# Mutating a minibinder against a RelE/StbE family toxin

The target is a type II toxin-antitoxin system mRNA interferase toxin of the RelE/StbE family, from the Parcubacteria group.

Target sequence: MRFRTHPVFDKEYAKLRAGEKMRFKIRRELFLKEPFHPLLHTHPLQGKYDGYWSINVGGNLRALYKYETSDSIVFSKIGTHHELFGS

Starting binder: QFFFFNKFGGMSKKEMIRRLKEFIKALKDLAKAPRRFERKIKSGKGGSAEYIEKELAEIRELQEELQAALDYAKAMLRKLKKQ

A model of the two together, with the target as the first chain:
């Protein structure tokens, strides 16, 4: 599994605390090896994010991605559940 | 819902053991960075007590989650080896 990050993701990621950045890096490495590991709660999204997938990064933090090919993805957004989906 | 080996139909026991060992090694390696970060936060200057406490709580939660995943993977490995 290969990955890229979208510029929107990069902006949102840059605002995270150091601990949150560490949590994402750990979950990203776990995802690349086991995309459906239980810790990730990997699932497809509907509605406004149709065609995207979500993984849990810990606490309320989520990372959204989409596939470019069967073996490559783009991390597209990262933020709290509230920031991504509303209250 | 742990689907760790769900897509490996036809995989030999020997191959499942090999992949599980590789995964266990990866989890151990992943656990190194949170430990280094925790030491850095405890020894570093700056940030409010609230900031430091919040960062430590989040890192400790991550360490607990990694340890649980590691324990589960080791238990699976033991079961596979006994067959």
């Amino acid at each position: 599994m290969r990955f890229r990050t979208h510029p929107v993701f990069d902006k949102e990621y840059a605002k995270l605390r150091a601990g949150e950045k560490m949590r994402f890096k750990i979950r990203r490495e776990l995802f690349l090896k086991e995309p459906f590991h239980p810790l990730l709660h990997t699932h497809p999204l509907q509605g406004k994010y149709d065609g995207y997938w979500s993984i849990n990064v810990g606490g309320n933090l989520r990372a959204l991605y989409k596939y470019e090919t069967s073996d490559s993805i783009v991390f597209s957004k990262i933020g709290t559940h509230h920031e991504l989906f509303g209250s | 819902q742990f689907f760790f080996f769900n897509k490996f139909g036809g995989m030999s026991k020997k191959e499942m053991i090999r992949r599980l060992k590789e995964f266990i090694k990866a989890l151990k390696d992943l656990a190194k960075a949170p430990r280094r970060f925790e030491r850095k936060i405890k020894s570093g200057k700056g940030g409010s007590a609230e900031y430091i406490e919040k960062e430590l709580a989040e890192i400790r939660e991550l360490q607990e989650e990694l340890q649980a995943a590691l324990d589960y993977a080791k238990a699976m490995l033991r079961k596979l080896k006994k067959q």

All structures and outcomes here are computed predictions, not measurements.

## E55N and E58N

Q: Binder E55 and E58 both form salt bridges with target R17. Were both asparagine, how would the mutant fare against the starting design?

A: Likely far worse. No reliable pose emerges. Removing both negative charges beside an arginine may be the cause, though their separate effects are unknown.

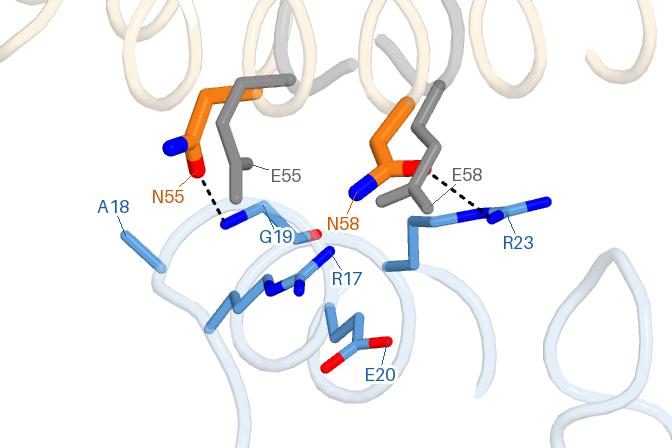
E55N and E58N near target R17, E20 and R23, with old side chains gray, new ones orange and target residues blue. In every panel, a dashed line is a polar contact in that particular model; some don't hold up in repeat predictions, and the text doesn't count them.

## L30F, I59W and L62Y

Q: Binder L30 touches target I26 and E29, I59 grazes target M22, and L62 meets target R23 and I26. Keep or toss these mutations?

A: Toss; predicted binding worsens greatly. The mutant finds no dependable placement, perhaps because the larger aromatic side chains crowd the interface.

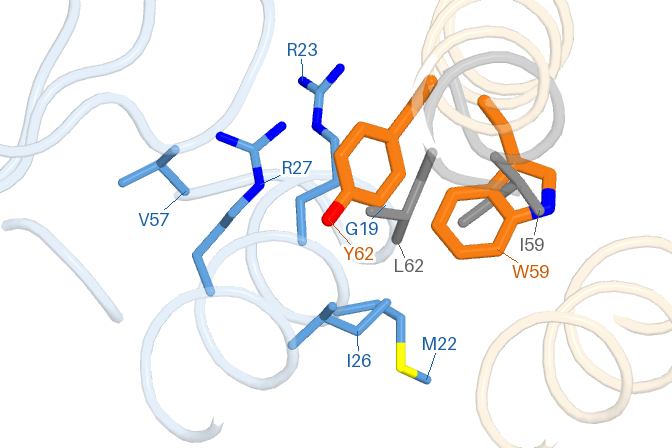
I59W and L62Y near target M22, R23 and I26.

## A26H and E58D

Q: Binder A26 touches target K33, while E58 pairs with target R17 and lies near the like-charged E20. Do these mutations bring stronger predicted binding?

A: Yes, and both carry forward. H26 still meets target K33, and D58 bridges both R17 and R23. Binder K54 also leaves target R17. Better charge matching may explain the gain, though neither mutation is tested alone.

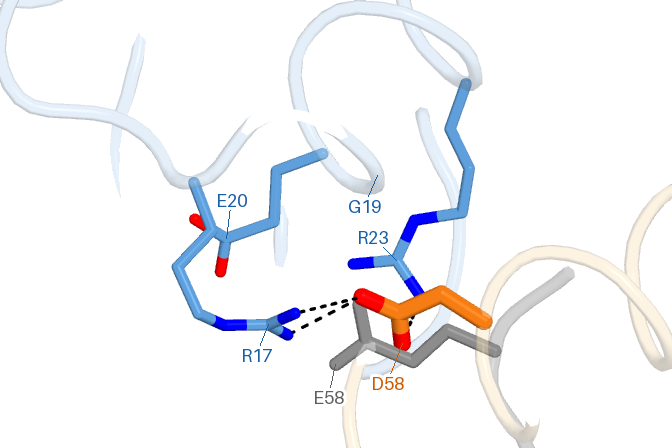
E58D among target R17, G19, E20 and R23.

## F23H, E55K and L66I

Q: Binder F23 lies against target L30, E34 and H37, E55 pairs with target R17, and L66 touches target I26. True or false: these mutations would favor binding over the best design so far.

A: False; they are predicted to disfavor it heavily. No credible pose forms. Lysine could repel target R17, and histidine offers less hydrophobic surface than phenylalanine.

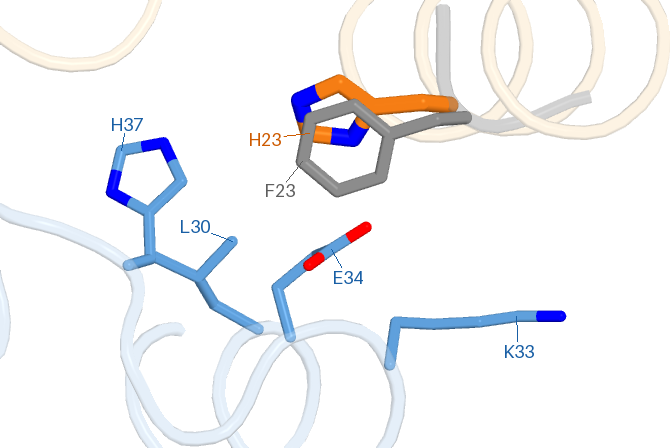
F23H, laid onto the earlier pose, near target L30, K33, E34 and H37.

## L27S and L62N

Q: Binder L27 brushes target L30, and L62 rests against target M22, R23 and I26. How would this mutant compare with the best design so far?

A: Likely worse. The pose changes, with S27 making no lasting contact and N62 hydrogen-bonding to target R62. These small polar residues may fill the original site poorly.

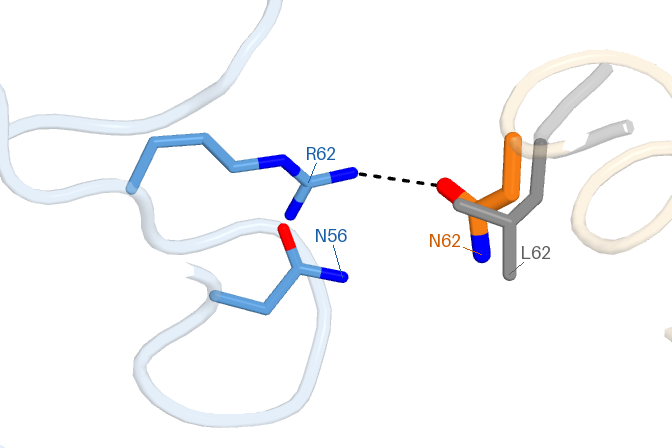
L62N near target N56 and R62, with the old binder laid onto the new pose.

## P34K and L62Y

Q: Binder P34 and L62 both touch target M22 and I26. Are lysine and tyrosine there mutations to keep or toss?

A: Toss; expected binding falls sharply. The prediction settles on no clear pose. L62Y has now appeared in two such mutants, hinting that the ring fits badly, but it is never isolated.

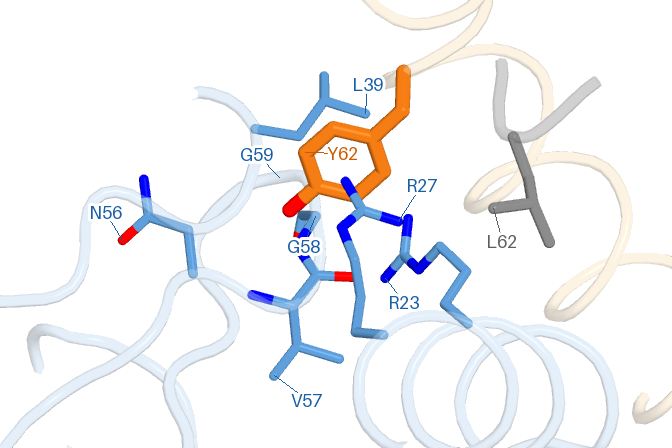
L62Y, laid onto the earlier pose, near target R23, R27, L39 and V57.

## F2Y, F4L and L66M

Q: Binder F2 touches target P38, F4 skims target E34, and L66 meets target I26. Does this trio strengthen predicted binding?

A: No, it weakens it. Y2 only brushes target F36, while L4 and M66 keep their predecessors' partners. Losing the P38 contact may matter, but the contacts offer no firm explanation.

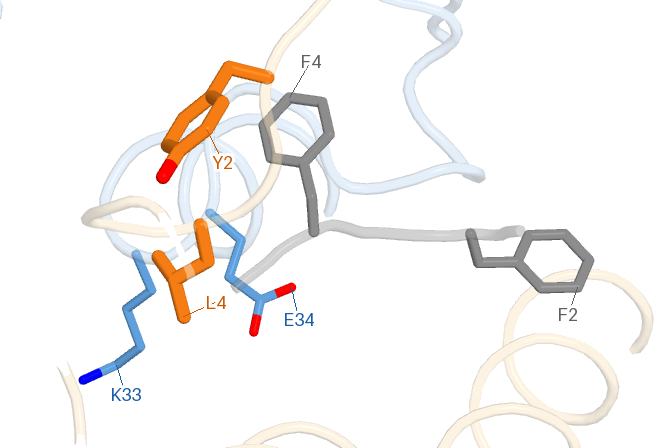
F2Y and F4L near target K33 and E34, with the old binder laid onto the new pose.

## L62E

Q: Binder L62 sits against target M22, R23 and I26. True or false: glutamate there would favor binding.

A: True, by prediction, and L62E carries forward. E62 keeps all three contacts and adds salt bridges to target R23 and R27. Binder E65 takes up a bridge to target R23 as D58 loses its own. Glutamate probably suits this spot because its carbon chain packs while its tip pairs with arginines.

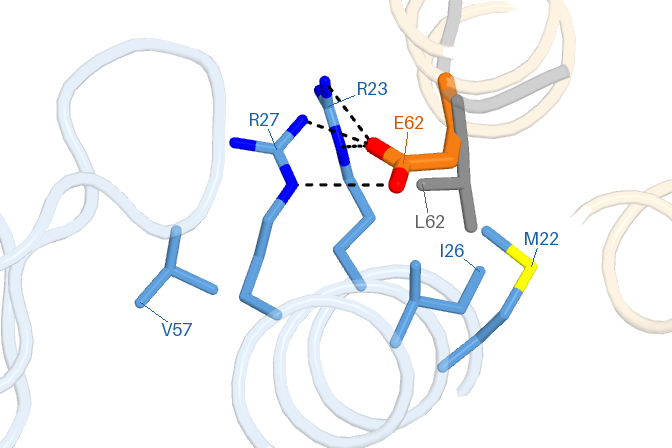
L62E among target M22, R23, I26 and R27.

## F3Y

Q: Binder F3 makes only glancing contact with target E34. With tyrosine there, how would the mutant fare against the best design so far?

A: Likely on par, so it is not adopted. Y3 leans on target F36, a contact that apparently adds little.

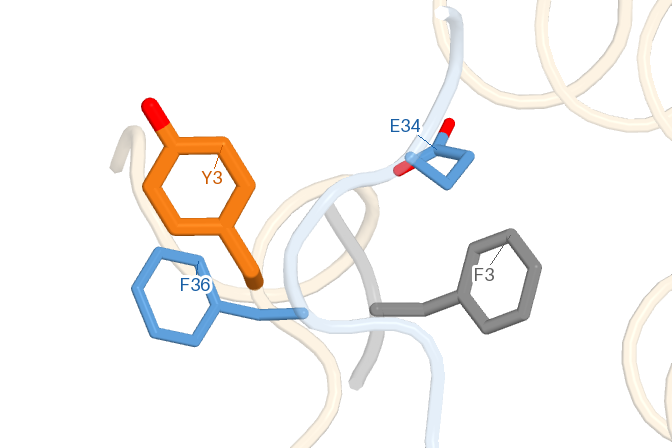
F3Y near target E34 and F36, with the old binder laid onto the new pose.

## R19Y

Q: Binder R19 has no consistent partner on the target. Keep or toss tyrosine in its place?

A: Keep; predicted binding improves. Y19 lies against target K33 and E34 and hydrogen-bonds to E34. Binder H26 also gains a hydrogen bond to the target's E29 backbone. The ring and hydroxyl seem to put an idle position to work.

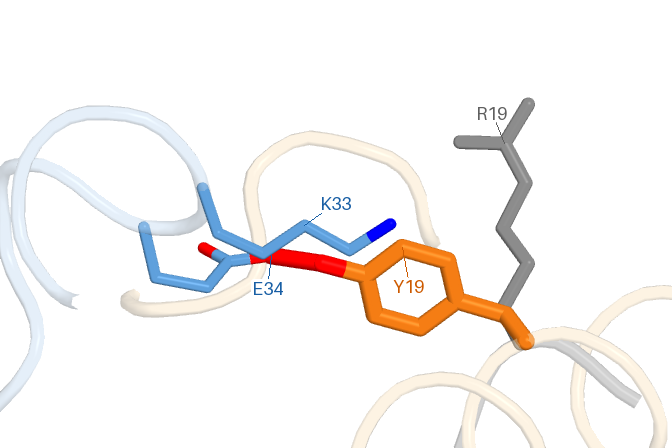
R19Y beside target K33 and E34.

## F3Y, P34A and I59A

Q: Binder F3 now lacks a regular contact, P34 touches target M22 and I26, and I59 touches target M22. Do these mutations bring stronger predicted binding?

A: Yes, and all three carry forward. Y3 hydrogen-bonds to target H37 and rests on H37 and P38. The alanines make only light contact, and binder E55 gains a hydrogen bond to the target's A18 backbone. Smaller side chains may let the binder settle differently. F3Y alone made no difference earlier, so credit belongs to the combination.

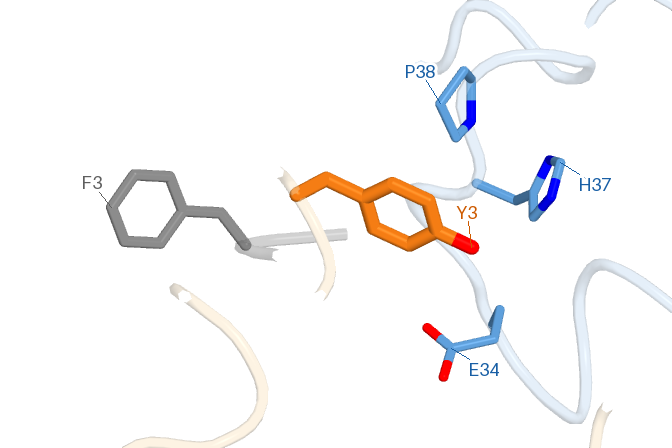
F3Y near target E34, H37 and P38.

## F37N

Q: Binder F37 covers target A18, G19 and M22. True or false: asparagine there would favor binding.

A: False; modelled binding weakens. N37 reaches only target M22, and binder E55 loses its hydrogen bond to target A18. This patch seems to need a broad hydrophobic cover.

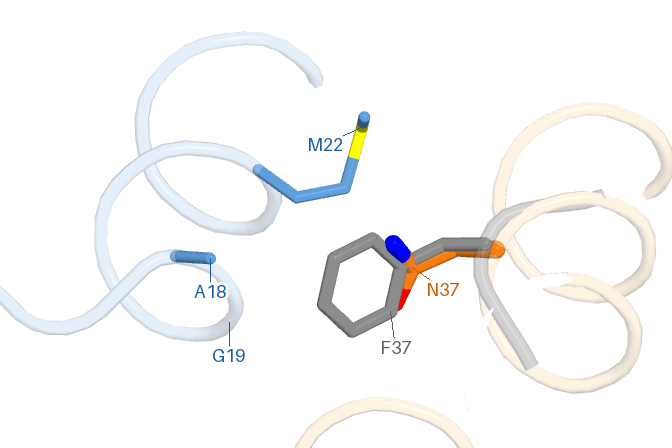
F37N near target A18, G19 and M22.

## Y19I, E55S and E65R

Q: Binder Y19 hydrogen-bonds to target E34, E55 engages target R17 and the A18 and G19 backbone, and E65 bridges target R23 and R27. How would this mutant compare with the best design so far?

A: Likely far worse. I19 loses touch with the target, S55 just grazes target G19, and R65 retains only the contact with target L39. Lost polar bonds and a positive charge facing arginines could each contribute.

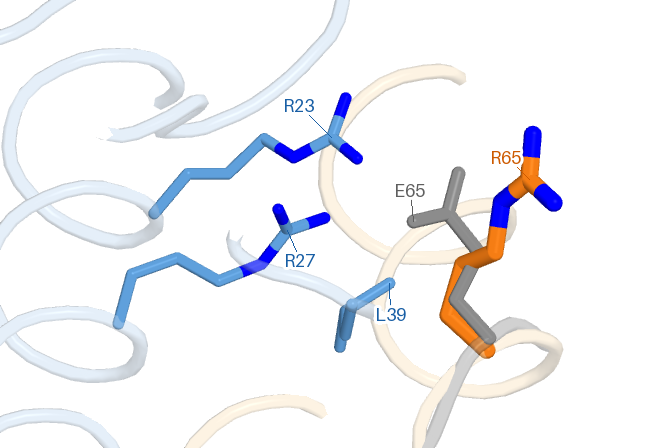
E65R near target R23, R27 and L39.

## E55N and L80V

Q: Binder E55 holds its salt bridge to target R17 and its backbone hydrogen bonds, while L80 has no regular target contact. Keep or toss?

A: Either; predicted binding is about the same, and the best design so far stands. N55 loses the salt bridge but still touches target R17 and hydrogen-bonds to the G19 backbone, and V80 stays uninvolved. The charge at 55 thus looks dispensable here. The first mutant's setback may reflect E58N, or the loss of both acids together.

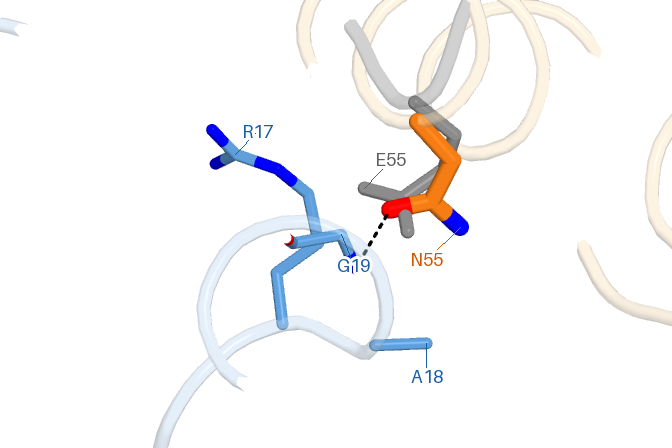
E55N near target R17, A18 and G19.

## A33M

Q: Binder A33 touches target I26. Does methionine bring stronger predicted binding?

A: No; it roughly matches the best design so far and is not adopted. M33 also meets only target I26, so the extra length appears to buy nothing.

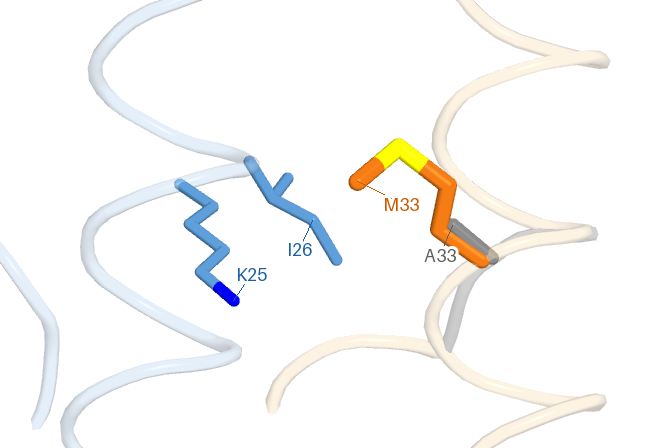
A33M near target K25 and I26.

## E65D

Q: Binder E65 bridges target R23 and R27 and touches L39. True or false: aspartate there would favor binding.

A: False; predicted binding is essentially unchanged, and E65 stays. D65 keeps the same contacts, suggesting that charge matters more than length here.

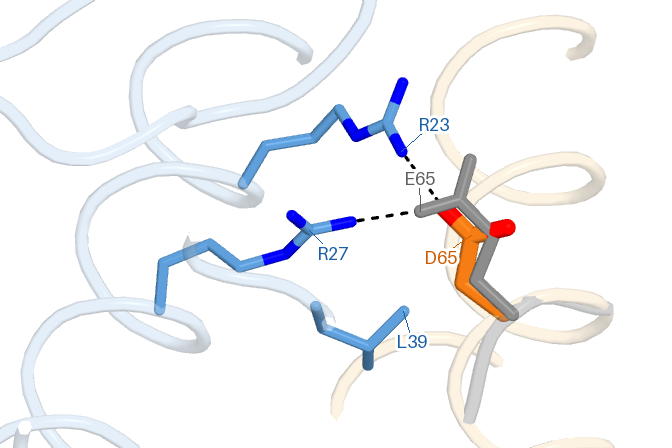
E65D near target R23, R27 and L39.

## What this target wants

The best design overall carries F3Y, R19Y, A26H, P34A, E58D, I59A and L62E. It is predicted to bind far better than the starting design, with a confidently modelled interface.

Final binder: QFYFFNKFGGMSKKEMIRYLKEFIKHLKDLAKAARRFERKIKSGKGGSAEYIEKELADAREEQEELQAALDYAKAMLRKLKKQ

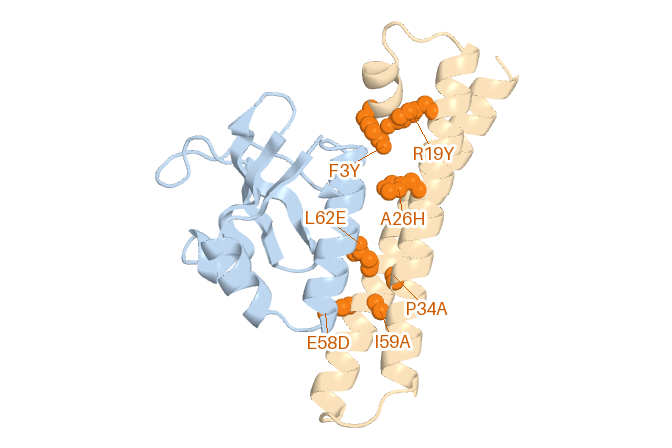
The final complex, with the target pale blue, the binder pale orange and side chains that differ from the start as orange spheres.

The predictions favor acids along the binder's third helix, facing target R17, R23 and R27. Binder D58, E61, E62 and E65 supply them, with the clearest evidence for glutamate at 62. Position 65 accepts either acid. Position 55 hydrogen-bonds to the target backbone and tolerates asparagine when D58 and the other acids are present.

On the second helix, the predictions favor phenylalanine at 37, over target A18, G19 and M22, and tyrosine at 19, against target E34. Binder F23, H26, L30 and L66 provide further packing, and Y3 reaches target H37, though their individual worth is less certain. Alanine suffices at binder 33, 34 and 59.

The predictions argue against a small polar residue at binder 37. On the evidence of combined mutations only, they also disfavor positive charges at 55 or 65, neutralizing 55 and 58 together, and tyrosine or asparagine at 62.